Scientist: The target is glycine cleavage system H protein from Aquificota.

Target sequence: MAVEEFRVEEGRYYTKDHFWVKVDGDDAVIGITDYGQHQLGDVVFVELPEVGAEVEAGEKVGSIESVKAAVDIFSPLTGKIIAVNEDLKEDPSLINTDPYGEGWLFEMKMADPTELEDLMLDVDYKAYIEEIEAEEE

Starting binder: HRELKIEKILKKMKKIIKNRGKEFSIEEMVKIFKILARFLFGEEFAESVSEDEIIKRIKDYFENN

Predicted starting complex, target first:
């Protein structure tokens, strides 16, 4: 019904697949957006990447399983996985209740920070999801 | 062991459902069971538990809380 009020955190980067990227130096934290978790539904299980894995931008690194759907987790950047959110093993609903905070998925060391230039800023992502929602009406 | 696996799945289901703070239909709960069974214990185990057994175990477990 009123699906146009989705939170978008300022100061992060975004993908069209509904992942956010929060940068801290050479490191990046990755999660699913508020819009993404709403579209996905009630999360039941999360397959996270292996710490130490080296991945390329666009590579499938895991999956999120909900009651109604499953989506692949795609790395937005090339680099090395340095941490995963172990709390999701016990409480996957953190993705639904706190997608920008406690619901984070993994952390990586960026191999090529210039790849951030290919991602959307918060204002671009907000416009993108508003456009998607307008077309669905 | 089969019985311990089922009990572990039911326990995780209860926590997931509680943390979402909403009611799930029996059909949705069967889906949750099957997802957890597959990821925790593999496809072969998940397929070994019939839908009728899943429904019965869910009803027994959640009606006794």
């Amino acid at each position: 019904m009123a699906v146009e009020e989705f939170r978008v955190e300022e100061g992060r980067y975004y993908t069209k697949d509904h992942f956010w990227v929060k940068v801290d130096g050479d490191d990046a934290v990755i999660g699913i957006t508020d819009y993404g978790q709403h579209q996905l539904g009630d999360v039941v299980f999360v397959e996270l990447p292996e710490v130490g894995a080296e991945v390329e931008a666009g590579e499938k690194v895991g999956s999120i399983e909900s009651v109604k759907a499953a989506v692949d987790i795609f790395s937005p950047l090339t680099g090395k996985i340095i941490a995963v959110n172990e709390d999701l093993k016990e409480d996957p609903s953190l993705i639904n209740t706190d997608p920008y905070g406690e619901g984070w998925l993994f952390e990586m060391k960026m191999a090529d920070p210039t790849e951030l230039e290919d991602l959307m800023l918060d204002v671009d992502y907000k416009a993108y999801i508003e456009e998607i929602e307008a077309e669905e009406e | 062991h089969r019985e311990l696996k089922i009990e572990k799945i039911l326990k995780k289901m209860k926590k997931i459902i509680k943390n979402r703070g909403k009611e799930f239909s029996i059909e949705e709960m069967v889906k949750i069971f099957k997802i957890l069974a597959r990821f925790l214990f593999g496809e072969e185990f998940a397929e070994s538990v019939s839908e009728d057994e899943i429904i019965k175990r869910i009803k027994d477990y959640f009606e006794n809380n």

Colleague: All structures and binding changes here come from a model's predictions, not from measurements.

Scientist: Is p.Asn19His good or bad for binding?

Colleague: Bad, by prediction. In the binder's first helix, histidine touches and hydrogen-bonds to the target's Asp91 just as asparagine does. The contacts don't explain the drop, though the bulkier ring may fit less comfortably.

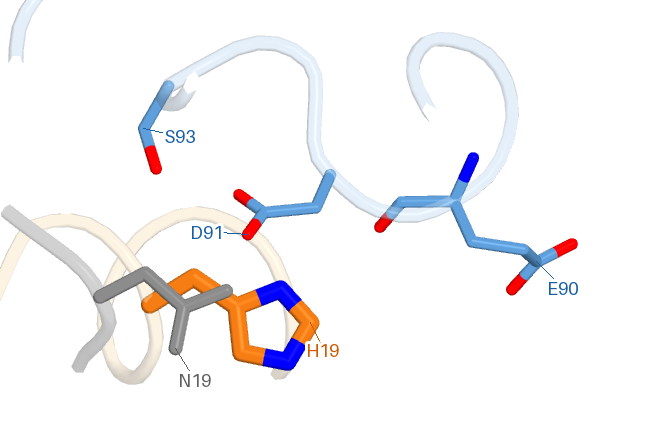
The p.Asn19His change near target Glu90, Asp91 and Ser93, with the old side chain gray, the new one orange and target residues blue. The close-ups each come from a single predicted structure, whose polar contacts are dashed; a bond that most other predictions lack is treated as absent in the text.

Scientist: Does p.Lys12Arg strengthen the binder's hold?

Colleague: No, predicted binding stays roughly where it was. Both long, positive side chains reach from the first helix to hydrogen-bond with the backbone of target Lys89.

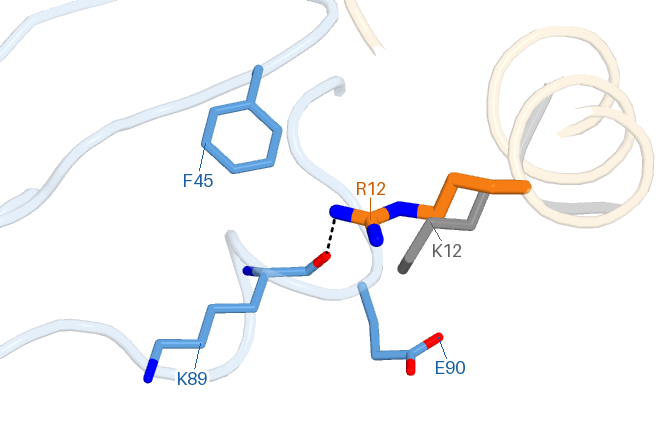
The p.Lys12Arg change near target Phe45, Lys89 and Glu90.

Scientist: Can I order p.Asn19Arg without worrying about losing binding?

Colleague: No, predicted binding drops sharply. Asparagine's hydrogen bond to target Asp91 gives way to a complex too uncertain to read contacts from.

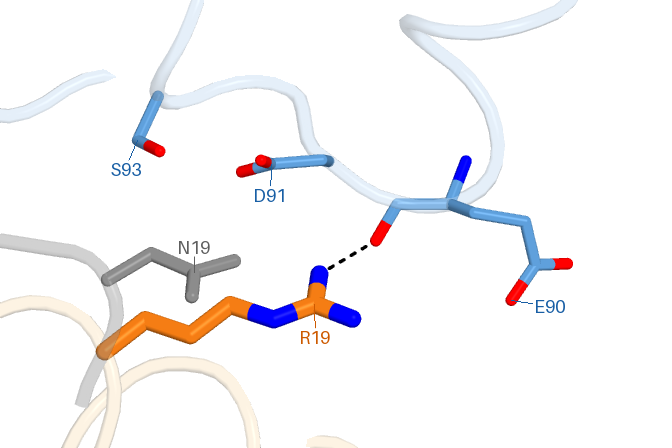
The p.Asn19Arg change near target Glu90, Asp91 and Ser93.

Scientist: Is p.Lys12Glu harmful or helpful?

Colleague: Harmful, the model suggests. Glutamate cannot donate lysine's hydrogen bond to the target's Lys89 backbone and finds no lasting partner. Binder Asn19 also loses its bond to target Asp91, while binder Arg20 shifts from target Asn96 toward Asp42 and Val43.

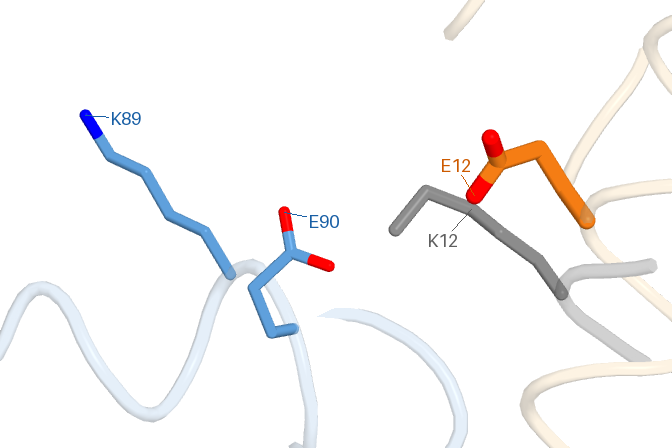
The p.Lys12Glu change near target Lys89 and Glu90.

Scientist: If we make p.Asn19Arg + p.Glu28Lys, do we lose affinity?

Colleague: Yes, predicted affinity falls steeply. The original residues touch target Asp91 and Val67, respectively, but the variant cannot be placed reliably. Arginine alone does that too, so the charge reversal in the second helix can't be judged.

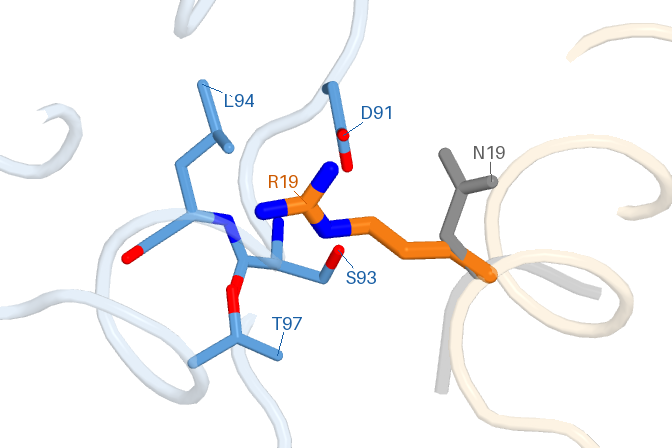
The p.Asn19Arg change, with the variant laid onto the earlier design's pose, near target Asp91, Ser93, Leu94 and Thr97.

Scientist: Good or bad for binding: p.Phe24Val + p.Lys31Arg?

Colleague: Very bad, as modelled. Binder Phe24, in the loop after the first helix, rests against target Asp42, and binder Lys31 grazes target Val67. The variant has no dependable binding position. Losing the ring might unsettle the loop, but either change could be responsible.

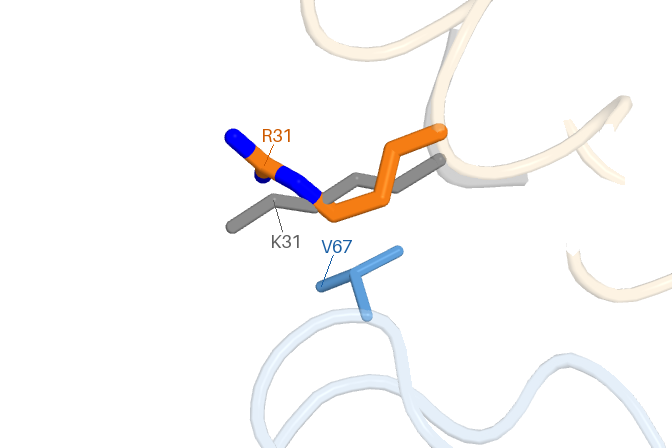
The p.Lys31Arg change near target Val67.

Scientist: Does p.Lys14Met + p.Asn19Arg strengthen the hold?

Colleague: No, predicted binding gets weaker. Binder position 14 has no lasting target contact with either residue. Arg19 still lies against target Asp91, but hydrogen-bonds to the target's Glu90 backbone instead. The starting design remains the running best.

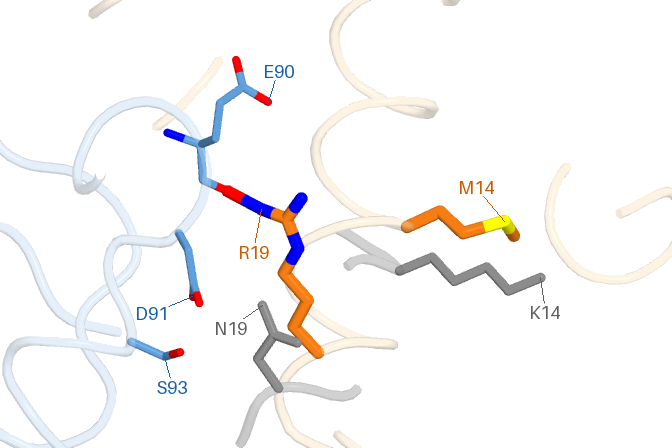
The p.Lys14Met + p.Asn19Arg changes, with target Glu90, Asp91 and Ser93.

Scientist: Can I order p.Ile16Val + p.Phe39Arg without risking binding?

Colleague: Yes, predicted binding improves, and this becomes the running best. In the second helix, Phe39 lies against the target's Phe45, Glu47 and Glu65. Arginine still touches Phe45 and Glu65, and adds salt bridges to both glutamates and a hydrogen bond to target Ser63.

The smaller Val16 only brushes target Val44 and Pro92, where isoleucine fits closely, and the binder's Asn19 backbone gains a hydrogen bond to target Ser93. Matching an acidic patch with positive charge is a plausible explanation, but neither change is tested alone.

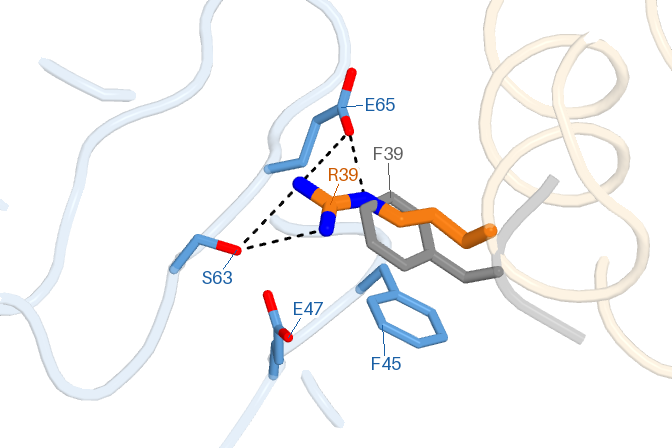
The p.Phe39Arg change near target Phe45, Glu47, Ser63 and Glu65.

Scientist: Is p.Phe24Tyr + p.Arg38Ile harmful or helpful?

Colleague: Very harmful, by prediction. Tyrosine's hydroxyl adds a hydrogen bond to target Asp42, but isoleucine gives up the second helix's Arg38 salt bridge to target Glu65 and finds no replacement. Binder Asn19 also loses contacts with target Asp91 and Ser93. The missing bridge is a suspect, though the changes aren't separated.

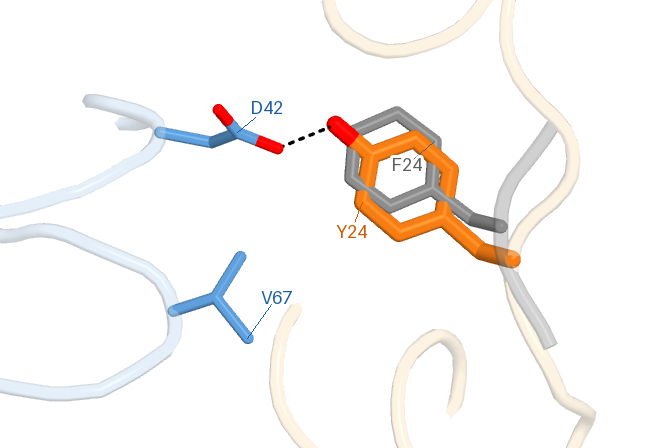
The p.Phe24Tyr change near target Asp42 and Val67.

Scientist: If we make p.Asn19Arg on the running best, do we lose affinity?

Colleague: Yes, computed affinity falls. Arginine forms a salt bridge with target Asp91, but the backbone hydrogen bond to target Ser93 disappears, and binder Arg20 sits less closely against target Asp42. The extra length may disturb the local fit more than the charge helps.

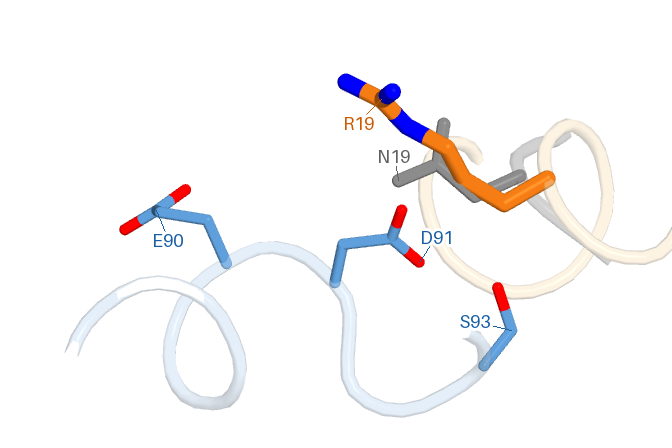
The p.Asn19Arg change near target Glu90, Asp91 and Ser93.

Scientist: Good or bad: p.Lys12Asn + p.Arg20Ser?

Colleague: Bad for predicted binding. Asn12 loses lysine's bond to the target's Lys89 backbone. Binder Arg20 salt-bridges to target Asp42 and touches Ser93 and Asn96, whereas serine only skims Ser93. Both replacements seem too short, and their shares of the loss are unknown.

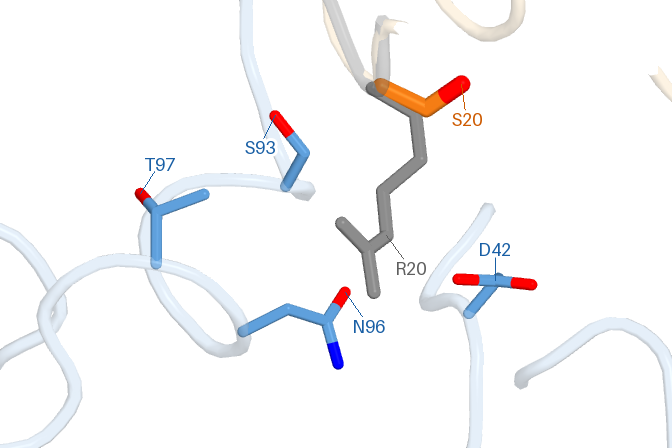
The p.Arg20Ser change near target Asp42, Ser93, Asn96 and Thr97.

Scientist: Does p.Glu28Asp + p.Leu36Ile strengthen the hold?

Colleague: No, modelled binding is about the same, so neither is kept. These conservative changes in the second helix preserve their contacts, Asp28 with target Val67 and Ile36 with target Val44.

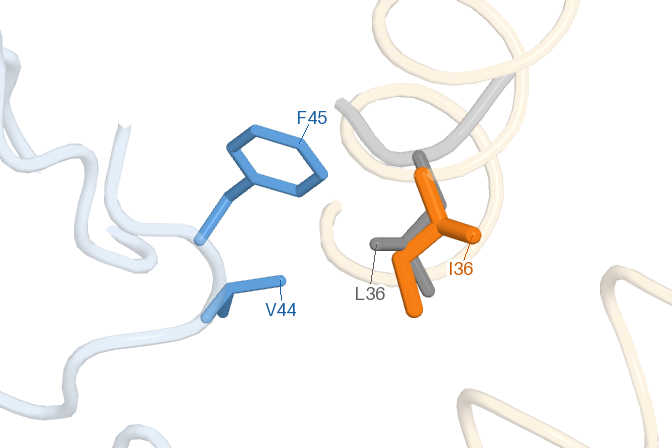
The p.Leu36Ile change near target Val44 and Phe45.

Scientist: Can I safely order p.Asn19Glu + p.Arg38Gln?

Colleague: No, expect a large drop. Glu19 puts a negative charge beside target Asp91 and loses the backbone bond to target Ser93. Neutral Gln38 gives up the salt bridge to target Glu65. Both plausibly hurt against this acidic surface, but I can't divide the blame.

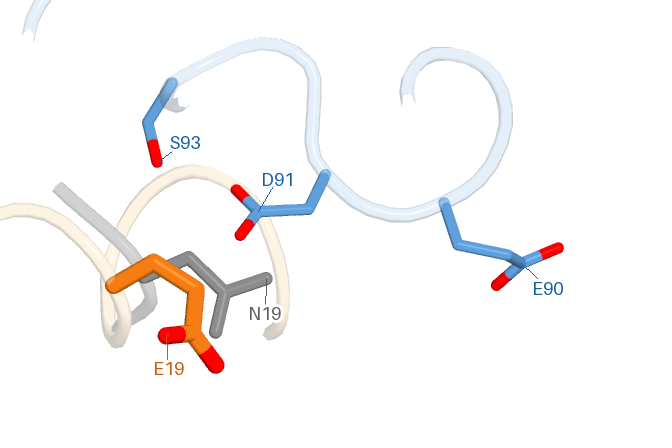
The p.Asn19Glu change near target Glu90, Asp91 and Ser93.

Scientist: Is p.Met13Ala harmful or helpful?

Colleague: Helpful, the model suggests, and it joins the running best. Neither residue keeps contact with the target, so the contacts offer no explanation. Alanine favors helices and might steady the binder's first one, but that is a guess.

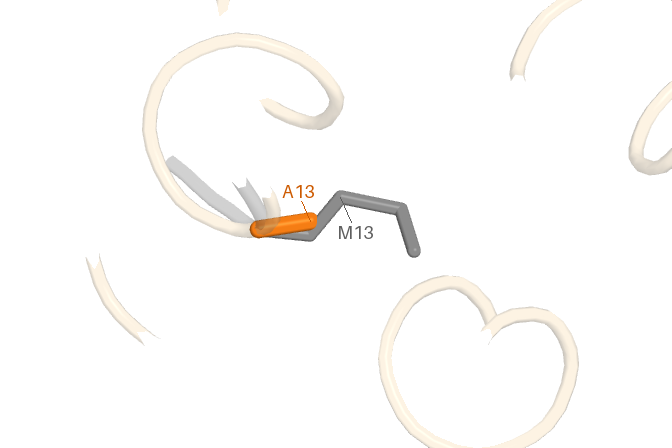
The p.Met13Ala change, with no target residue close enough to draw.

Scientist: If we make p.Asp52Glu, do we lose affinity?

Colleague: No, predicted affinity is kept, with no gain to carry forward. This position in the binder's fourth helix keeps its charge and has no lasting target contact before or after.

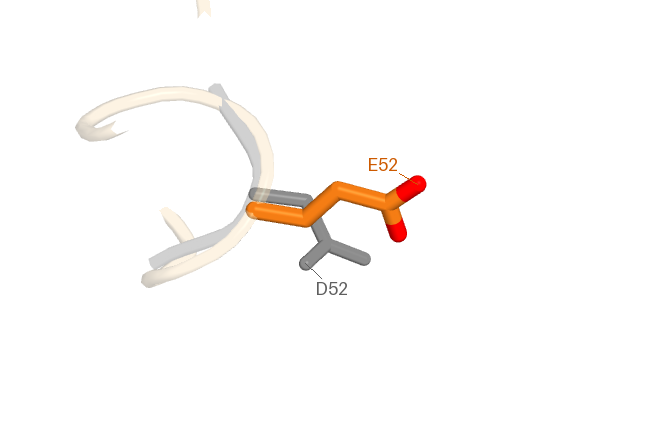
The p.Asp52Glu change, with no target residue close enough to draw.

Scientist: Good or bad: p.Asn19Arg, now with Ala13 in the binder?

Colleague: Bad, as computed. Arginine gains the salt bridge to target Asp91 but gives up asparagine's hydrogen bond to it and the backbone bond to target Ser93. Every replacement tried here is larger than asparagine, which suggests that size matters.

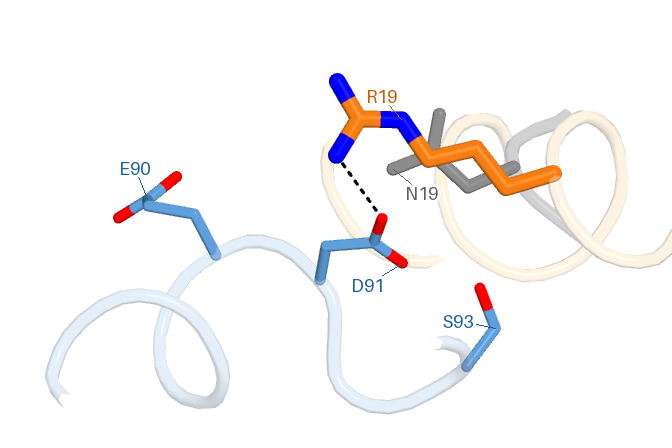
The p.Asn19Arg change near target Glu90, Asp91 and Ser93.

Scientist: Does p.Lys12Arg strengthen the running best's hold?

Colleague: No, predicted binding stays about level, so lysine remains. Either residue donates the hydrogen bond to the target's Lys89 backbone, which seems to be what this position needs.

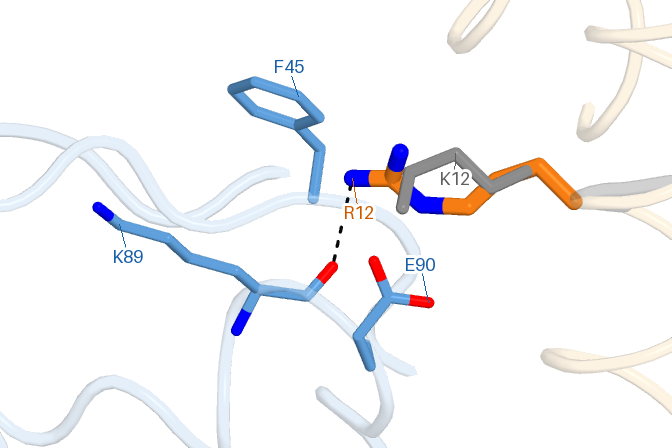
The p.Lys12Arg change near target Phe45, Lys89 and Glu90.

Scientist: Can I order p.Arg20His without worrying about binding?

Colleague: Yes, the prediction improves, making this the running best. Histidine gives up arginine's salt bridge to target Asp42 and its contact with Asn96. It still lies against target Asp42 and Ser93, and now touches Val43 and hydrogen-bonds to its backbone. The compact ring may fit better, since that bond alone is no guarantee: Arg20 also makes it in some poorer variants.

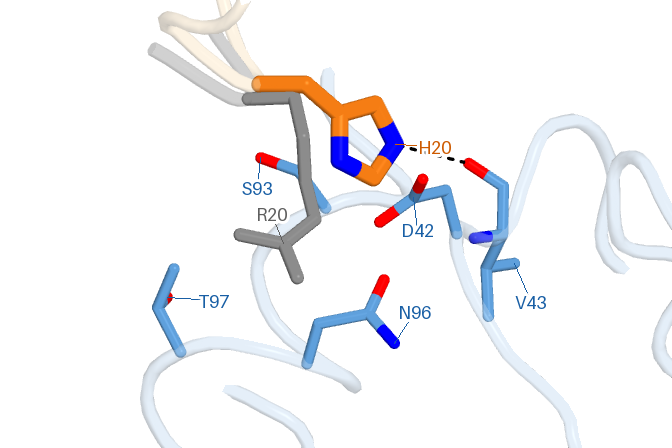
The p.Arg20His change near target Asp42, Val43, Ser93, Asn96 and Thr97.

Scientist: Is p.Lys22Glu + p.Leu36Met harmful or helpful?

Colleague: Harmful, by prediction. In the binder's loop, Lys22's salt bridge to target Asp42 becomes a pairing of like charges. Met36 only grazes target Val44, where leucine fits closely. Either could outweigh the new contacts of binder Lys12 with target Phe45 and binder Val16 with target Val44.

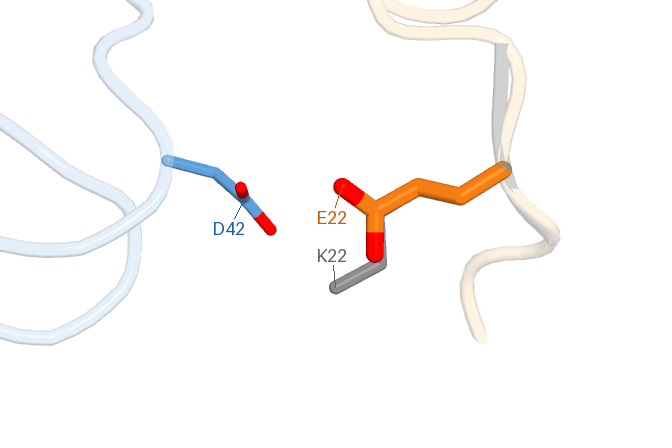
The p.Lys22Glu change near target Asp42.

Scientist: Which design comes out best overall?

Colleague: The one carrying p.Met13Ala + p.Ile16Val + p.Arg20His + p.Phe39Arg. Its predicted binding is far better than the start's, and its interface is modelled with confidence.

Final binder: HRELKIEKILKKAKKVIKNHGKEFSIEEMVKIFKILARRLFGEEFAESVSEDEIIKRIKDYFENN

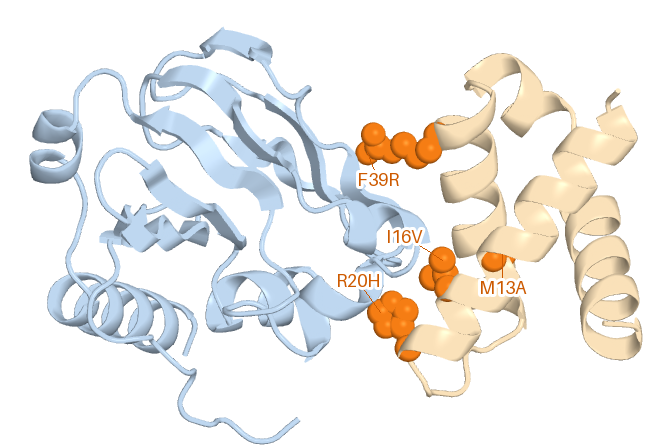
The whole final complex, with the target pale blue, the binder pale orange and the side chains that differ from the start as orange spheres.

Scientist: So what does this target want from a binder?

Colleague: The predictions favor a hydrophobic center ringed by positive charge. Binder Ile32, Ile35 and Leu36 cover target Val44, and Val16 meets target Pro92. Around them, binder Arg38 and Arg39 pair with target Glu65, Arg39 also with Glu47, Lys22 with Asp42, and Lys15 with Glu90. Several of these roles rest only on contacts or paired changes.

Single changes give firmer support for lysine or arginine at binder position 12, a small polar asparagine at 19, histidine at 20 and alanine at 13. The predictions argue against larger residues at 19 and glutamate at 12 and, less directly, against acids facing target Asp42 or Asp91, replacing binder Phe24, or removing the charge at binder position 38. An added salt bridge isn't enough on its own, as the side chain apparently also has to fit.